Case study: a nanobody against phosphoribosylformylglycinamidine synthase

The target is bacterial phosphoribosylformylglycinamidine synthase, an enzyme of purine synthesis, and the sequence used may be one domain of it: MSATEIEGMIRAGIPDATVEMTDLAGDNDHWQARVTSPAFAGKSRVQQHKMVYDALGGKMGGTLHALQLTTALPS
The binder is a nanobody of 114 residues, and its starting sequence is: QVQLVESGGGLVQVGGSLRLSCVVSGSIPSIYILGWYRQAPGKRREMVADILGSSLVDYAGSVKGRFTISRDNAKKTSYLQMNNVKPEDTGVYYCRLYGIRSYWGQGTQVTVSS

Predicted starting complex, target first:
Amino acid sequence: MSATEIEGMIRAGIPDATVEMTDLAGDNDHWQARVTSPAFAGKSRVQQHKMVYDALGGKMGGTLHALQLTTALPS
Amino acid sequence: QVQLVESGGGLVQVGGSLRLSCVVSGSIPSIYILGWYRQAPGKRREMVADILGSSLVDYAGSVKGRFTISRDNAKKTSYLQMNNVKPEDTGVYYCRLYGIRSYWGQGTQVTVSS
């Protein structure tokens, strides 16, 4: 699954998000995502992670099976 | 895939304490949320506590100050320490892994008696 596809799914669920993708192994398969959104304001780190997982819609495992996730507020 | 096995449920007196354990095995993602949910008879399954990493926690208002979630990442185990239990804490307690996919355990019964 490509970085563009992953970013597109995240931004569809969190429209104001900025997504920074890193290919951890150079294999288009093991990704790190840093997701920044003002929608995370007032939410715990746990809730922020749940928002991103929900945006990915449970379609992981078959098309995306490795994702390291970091969430942040805009600076 | 991923298996979650709860243990430690049983009968506990009002005001007492009980510790639940959830062991996670299989193809586990590098970052995930471990959670505890509960379902009383005739009610919806509700979130009790979540932990991300080793120390980032979230609790339902009804258990805050009485229950503590923790995890031992080396043992791939989540714990729910239940203190000062009340009759309304009676129910089936489920472990959940919330990450790339969501996985549930089979549940363990907790019964609070007077």

No protein in this study has been made or tested; the structures and the binding effects are all computed. Binder residues are numbered sequentially along the chain, not by an antibody scheme.

The site on the target combines a helix, a strand and the loops beside them. The helix presents Arg45, Val46, Gln47, His49, Lys50, Tyr53, Asp54 and Leu56, a mixture of greasy, aromatic and charged groups. The strand runs from Ala66 to Leu69, and the loops contribute Ser44, Gly61, Gly62, Leu64 and His65. In the starting model, the binder's CDR1 places Ile31 on target Gln68 and Ile33 among Val46, Lys50 and Tyr53. In CDR2, Asp50 forms a salt bridge with target Lys50 and also meets Val46, Leu52 lies over Val46 and His49, Leu56 touches Arg45, and Asp58 touches Val46. In CDR3, Tyr98 covers Lys50 and Tyr53 and hydrogen-bonds to Asp54, while Ile100 reaches Met60. Each trial below is compared with the reference, the best design so far, which at first is the starting design.

The first trial is Tyr32Arg, in CDR1. Tyr32 makes only light contact with the target's Tyr53. Entry for Tyr32Arg: relative to the reference, predicted binding persists essentially unchanged, and the reference stays. Arg32 makes the same light contact with Tyr53. A likely reason is that a side chain with so little contact has little to lose, even when an aromatic ring gives way to a positive charge.

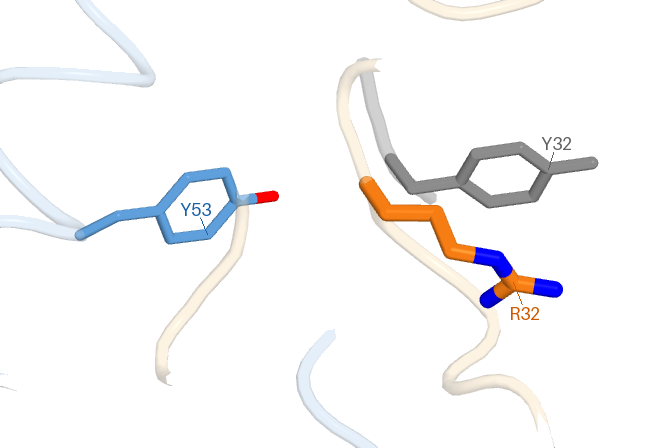
Tyr32Arg beside target Tyr53, with the old side chain in gray, the new one in orange and the target's residues in blue. Only one of the repeated predictions is pictured each time, with dashes for its possible hydrogen bonds; the discussion ignores those that don't recur across predictions.

The next trial joins two mutations, Leu52Gln + Gly99Val. Leu52, in CDR2, lies over target Val46 and His49; Gly99, in CDR3, grazes Tyr53. With Leu52Gln + Gly99Val in place, binding to the target is predicted to be weaker than for the reference, which is kept. Neither new side chain has a dependable position in the model. Putting a polar group beside Val46 may cost something, as may adding bulk at a glycine, but this trial cannot separate the two.

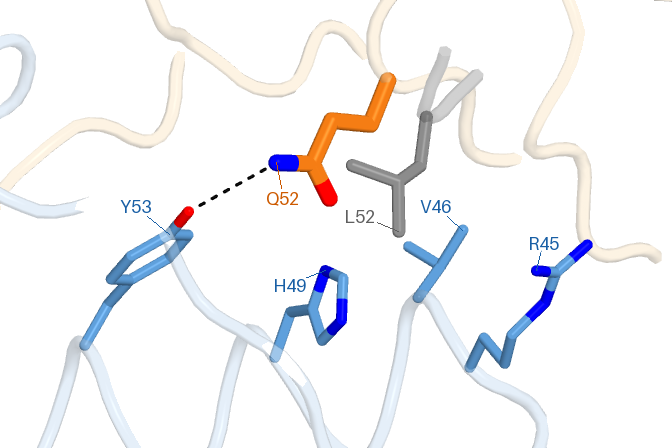
Leu52Gln + Gly99Val near target Arg45, Val46, His49 and Tyr53.

Ile33Tyr follows, in CDR1. Ile33 sits among target Val46, Lys50 and Tyr53, close to the middle of the helix surface. Note on Ile33Tyr: it is predicted to weaken affinity for the target, so the reference is unchanged. The model does not place Tyr33 reliably. The larger ring probably fits poorly in a space that isoleucine fills.

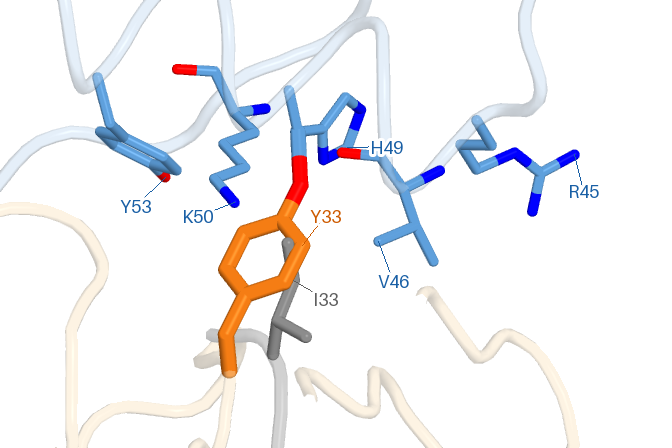
Ile33Tyr near target Arg45, Val46, His49, Lys50 and Tyr53.

Asp58Pro is the mutation in the following trial. Asp58, in CDR2, rests against target Val46. The predicted outcome of Asp58Pro for engagement of the target is a loss, and Asp58 remains in the reference. Pro58 has no trustworthy position in the model. Proline removes the acid's charge and hydrogen-bonding capacity, which may be what is missed here.

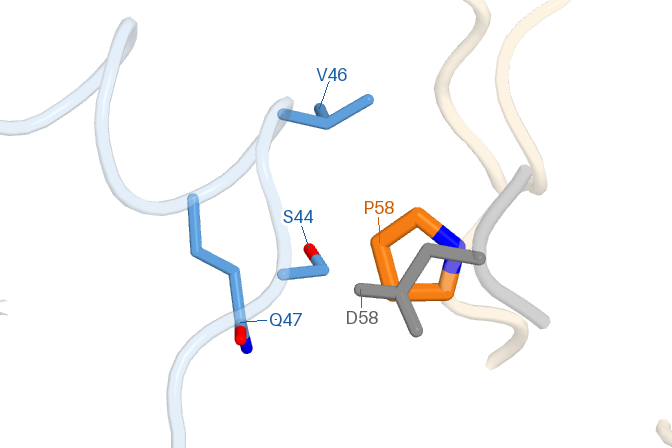
Asp58Pro near target Ser44, Val46 and Gln47.

Ile100Leu tests CDR3, where Ile100 contacts target Met60. Entry for Ile100Leu: relative to the reference, binding is predicted to hold at about the same level, and the reference keeps Ile100. The contacts of Leu100 cannot be read with confidence. The two residues are equally greasy and nearly the same size, which plausibly explains the small effect.

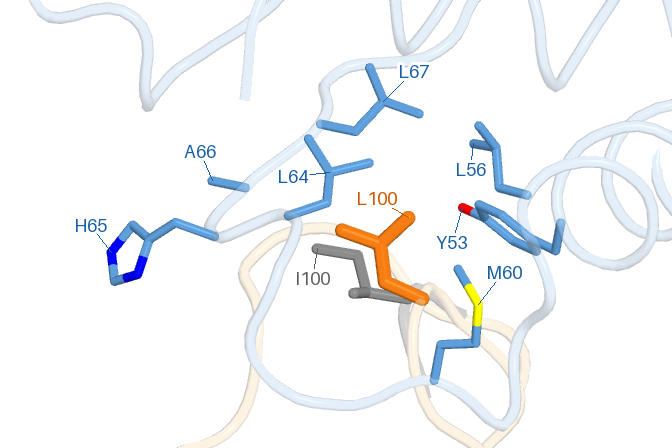
Ile100Leu near target Tyr53, Leu56, Met60, Leu64, His65, Ala66 and Leu67.

Ile31Ser returns to CDR1, where Ile31 lies against the target's Gln68. With Ile31Ser in place, binding to the target is predicted to be far stronger than for the reference, and this design becomes the new reference. Ser31 hydrogen-bonds through its own backbone to Tyr53, which it also touches, and through its side chain to the backbone of Leu67 and Leu69. A small polar side chain probably suits this stretch of strand better than a greasy one, because it can pair with the polar backbone.

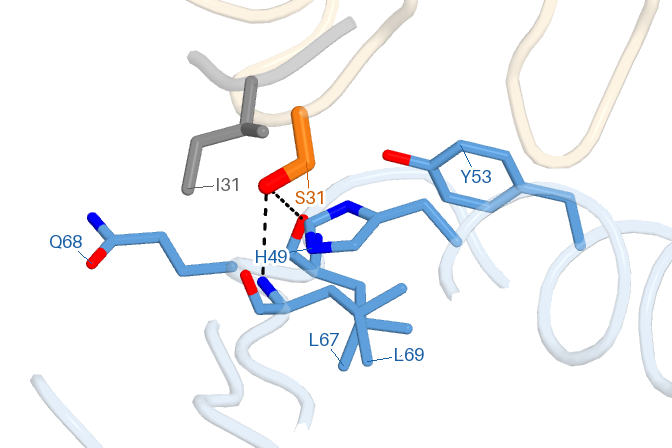
Ile31Ser near target His49, Tyr53, Leu67, Gln68 and Leu69.

Ile33Gly is tried on the new reference, in which Ile33 still contacts Val46, Lys50 and Tyr53 of the target. Note on Ile33Gly: it is predicted to weaken affinity for the target severely, and the reference stands. No reliable contacts are modelled for Gly33. Glycine has no side chain to cover these three residues, so the greasy contact is presumably lost.

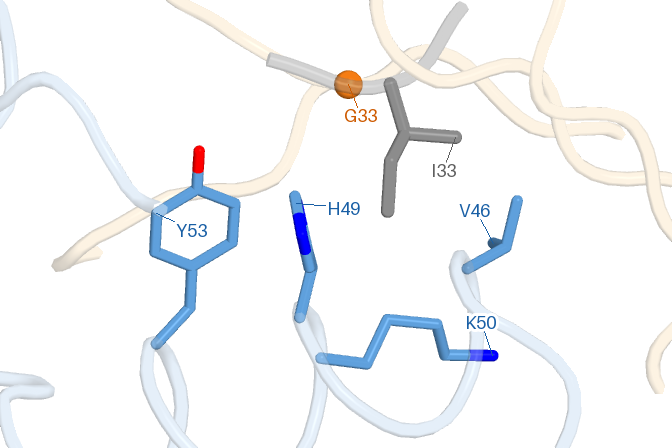
Ile33Gly near target Val46, His49, Lys50 and Tyr53.

Gly99Asn comes next, in CDR3, where Gly99 only brushes target Tyr53. The predicted outcome of Gly99Asn for engagement of the target is a loss, and Gly99 is retained. Asn99 does gain a fuller contact with Tyr53. Elsewhere, however, the Ser31 side chain gives up its hydrogen bond to the backbone of Leu67, and Ile100 leaves Leu67. The added bulk may disturb neighboring contacts worth more than the one it brings.

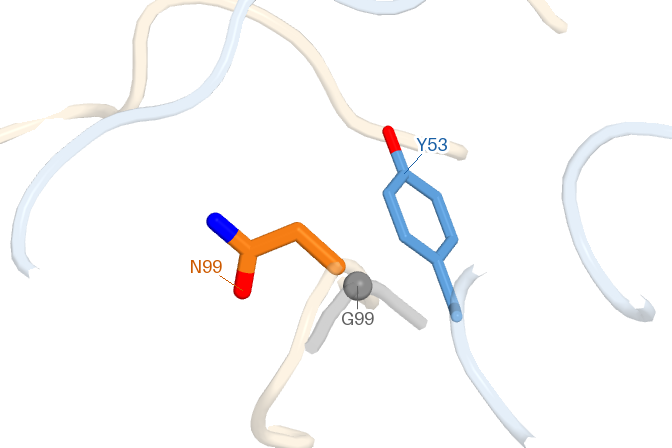
Gly99Asn beside target Tyr53.

Gly99Leu puts a larger, greasy side chain at the same position, again in place of a glycine that just meets Tyr53. Entry for Gly99Leu: relative to the reference, binding is predicted to deteriorate greatly, and the reference is kept. Leu99 has no dependable position. Its size is the likely problem, since the glycine leaves space that a large side chain would have to occupy.

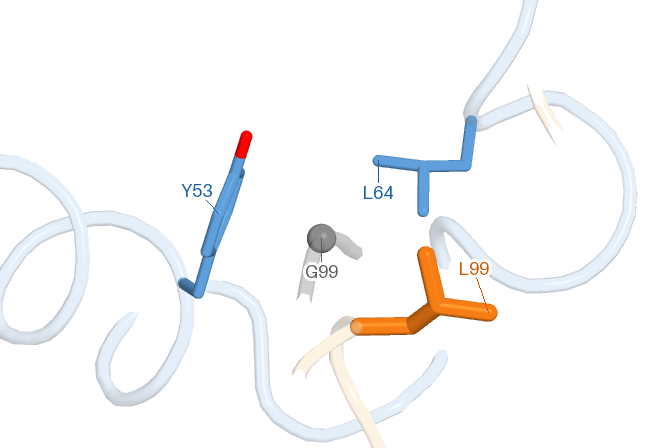
Gly99Leu near target Tyr53 and Leu64.

Gly99Thr replaces the same glycine, with its slight contact to Tyr53, by a residue that is compact and polar. With Gly99Thr in place, binding to the target is predicted to be weaker than for the reference, which is unchanged. Thr99 touches Tyr53 as lightly as glycine did, while the hydrogen bond between binder Asp58 and target Ser44 disappears. Even modest bulk seems unwelcome here, although the local contact alone does not show why.

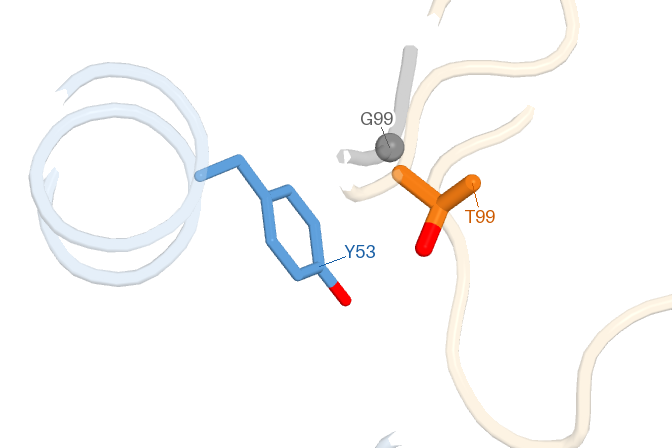
Gly99Thr beside target Tyr53.

Asp58Leu goes back to CDR2. In the current reference, Asp58 hydrogen-bonds to target Ser44 and lies against Val46. Note on Asp58Leu: it is predicted to weaken affinity for the target, so Asp58 stays. Leu58 keeps the contact with Val46 and adds one with Gln47, but it cannot make the hydrogen bond to Ser44. Greasy contact apparently does not make up for the missing polar one.

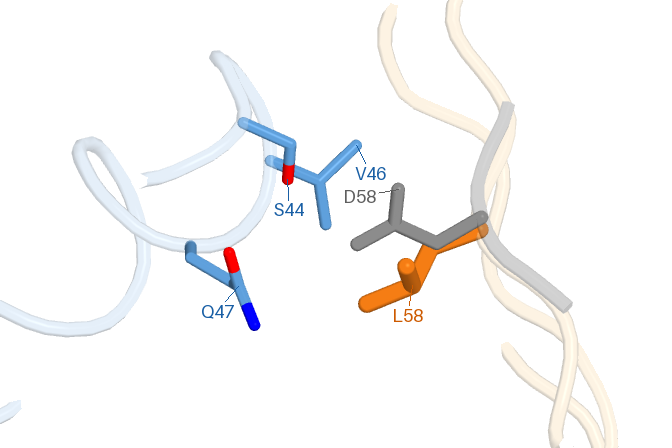
Asp58Leu near target Ser44, Val46 and Gln47.

Ile33Tyr is tried again, now with Ser31 alongside it; Ile33 has the same partners as before, Val46, Lys50 and Tyr53. The predicted outcome of Ile33Tyr for engagement of the target is a large loss, and the reference is retained. Once more, Tyr33 is not placed reliably. Excess size remains the simplest explanation.

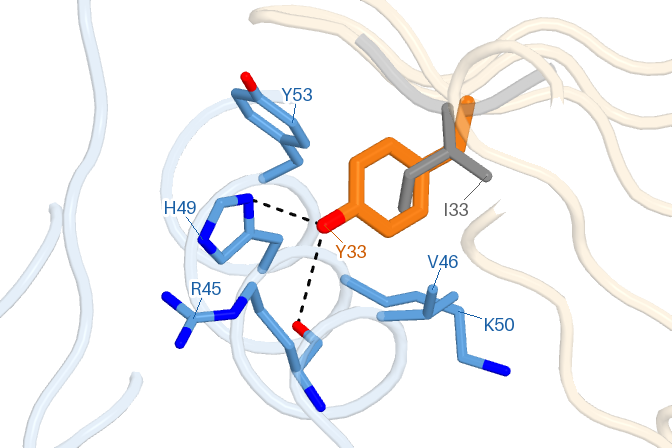
Ile33Tyr, on the reference carrying Ser31, near target Arg45, Val46, His49, Lys50 and Tyr53.

Pro29Ser + Val57Ile changes CDR1 and CDR2 together. Neither Pro29 nor Val57 has a steady contact with the target. Entry for Pro29Ser + Val57Ile: relative to the reference, binding is predicted to improve, and both mutations are carried forward. Ser29 touches Ala66 and hydrogen-bonds through its backbone to Gln68, while Ile57 still has no steady contact. Nearby, the Ser30 side chain bonds to the backbone of His65 and the residue meets Leu67; Ser31 exchanges its side-chain bond to the Leu67 backbone for a backbone-to-backbone one. Serine restricts the backbone less than proline, which may help CDR1 follow the strand, but the trial does not divide the credit between the two mutations.

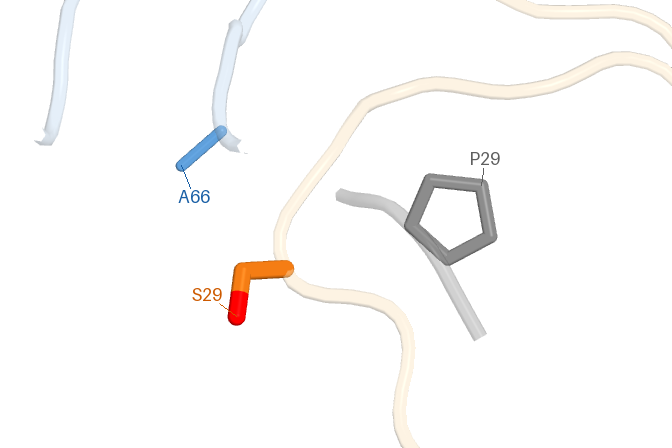
Pro29Ser, from the trial of Pro29Ser + Val57Ile, beside target Ala66.

Tyr98His is in CDR3. Tyr98 covers target Lys50 and Tyr53 and hydrogen-bonds to Asp54. With Tyr98His in place, binding to the target is predicted to be stronger than for the reference, and His98 is carried forward. His98 still covers Lys50 and Tyr53, but the bond to Asp54 is gone, as is the contact between Ser29 and Ala66. The contacts therefore do not explain the gain; they show only that a smaller aromatic ring can keep the main contact.

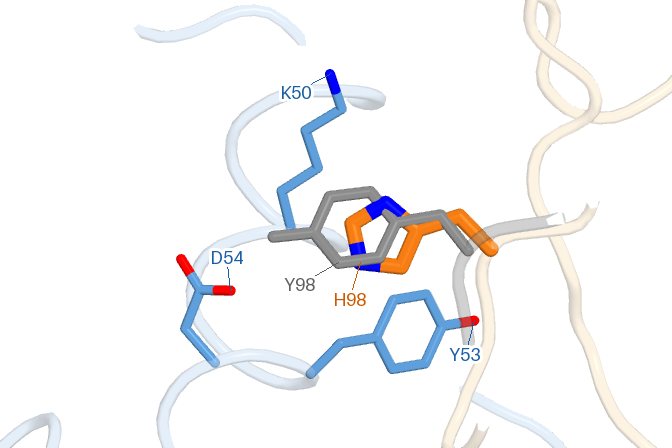
Tyr98His near target Lys50, Tyr53 and Asp54.

Ser31Ile restores the original residue within the improved design. Ser31 now bonds through its backbone to Tyr53 and Leu67, and through its side chain to Gln68 and the backbone of Leu69, which it also touches. Note on Ser31Ile: it is predicted to weaken affinity for the target severely, and Ser31 stays. Ile31 keeps only the backbone bond to Tyr53, and Ser30 loses its side-chain bond to the backbone of Leu67. Isoleucine's side chain cannot hydrogen-bond, which probably accounts for much of the loss.

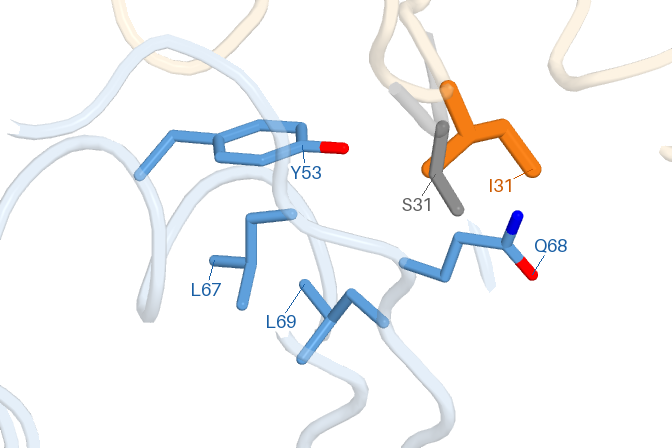
Ser31Ile near target Tyr53, Leu67, Gln68 and Leu69.

Ser31Asp tests an acidic side chain in place of the same serine, with the same set of contacts at stake. The predicted outcome of Ser31Asp for engagement of the target is a loss, and the reference is unchanged. Asp31 keeps both backbone bonds and the side-chain bond to the Leu69 backbone, and it touches Gln68, but the hydrogen bond to Gln68 and the contact with Leu69 are gone. The negative charge, or the slightly larger side chain, may be less welcome than a neutral hydroxyl.

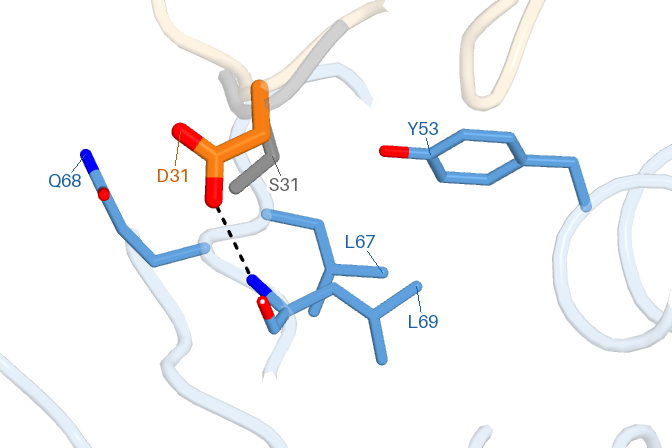
Ser31Asp near target Tyr53, Leu67, Gln68 and Leu69.

The best design overall is thus the reference carrying Ile31Ser, Pro29Ser, Val57Ile and Tyr98His. It is predicted to bind far better than the starting design, with moderate confidence in its modelled interface. Its sequence is: QVQLVESGGGLVQVGGSLRLSCVVSGSISSSYILGWYRQAPGKRREMVADILGSSLIDYAGSVKGRFTISRDNAKKTSYLQMNNVKPEDTGVYYCRLHGIRSYWGQGTQVTVSS

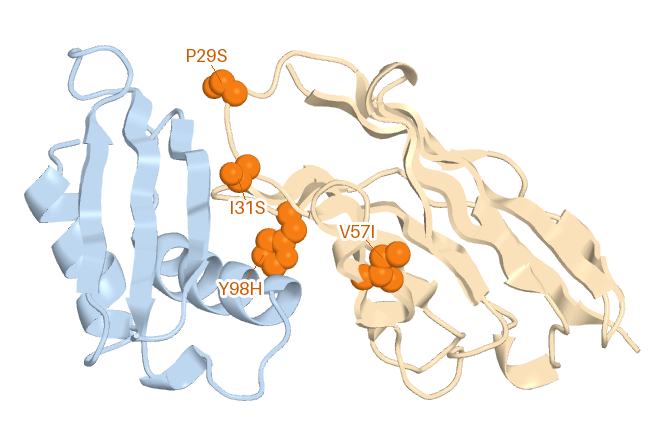
The whole final complex, with the target in pale blue, the binder in pale orange and the side chains that differ from the start as orange spheres.

Taken together, the predictions favor a binder that treats the two halves of this site differently. Along the strand, at Leu67 to Leu69, they favor hydrogen bonding from CDR1. Position 31 is the clearest case: it wants a small, neutral, polar side chain, and both isoleucine and aspartate are predicted to be worse than serine. Serine at position 29 may help, but it was tested only together with Val57Ile.

Against the helix, position 33 needs a greasy side chain of middle size, since glycine and tyrosine both fare worse than isoleucine. Position 58 favors aspartate, which can reach Ser44, over proline or leucine. Position 98 suits an aromatic ring over Lys50 and Tyr53, with histidine predicted to be better than tyrosine for reasons the contacts leave open. Asp50, paired with target Lys50, and Leu56, on Arg45, were never varied, so their value is suggested by their contacts alone. Leu52 also looks useful, but its one replacement was tested together with a change at position 99.

Position 99 is best left as glycine: asparagine, threonine and leucine are each predicted to weaken binding, leucine most of all. Positions 32 and 100 appear more tolerant, though each was tested with a single substitution, and only in the starting design. The main things to avoid are bulk at 99, a greasy or acidic side chain at 31, and the loss of the acid at 58.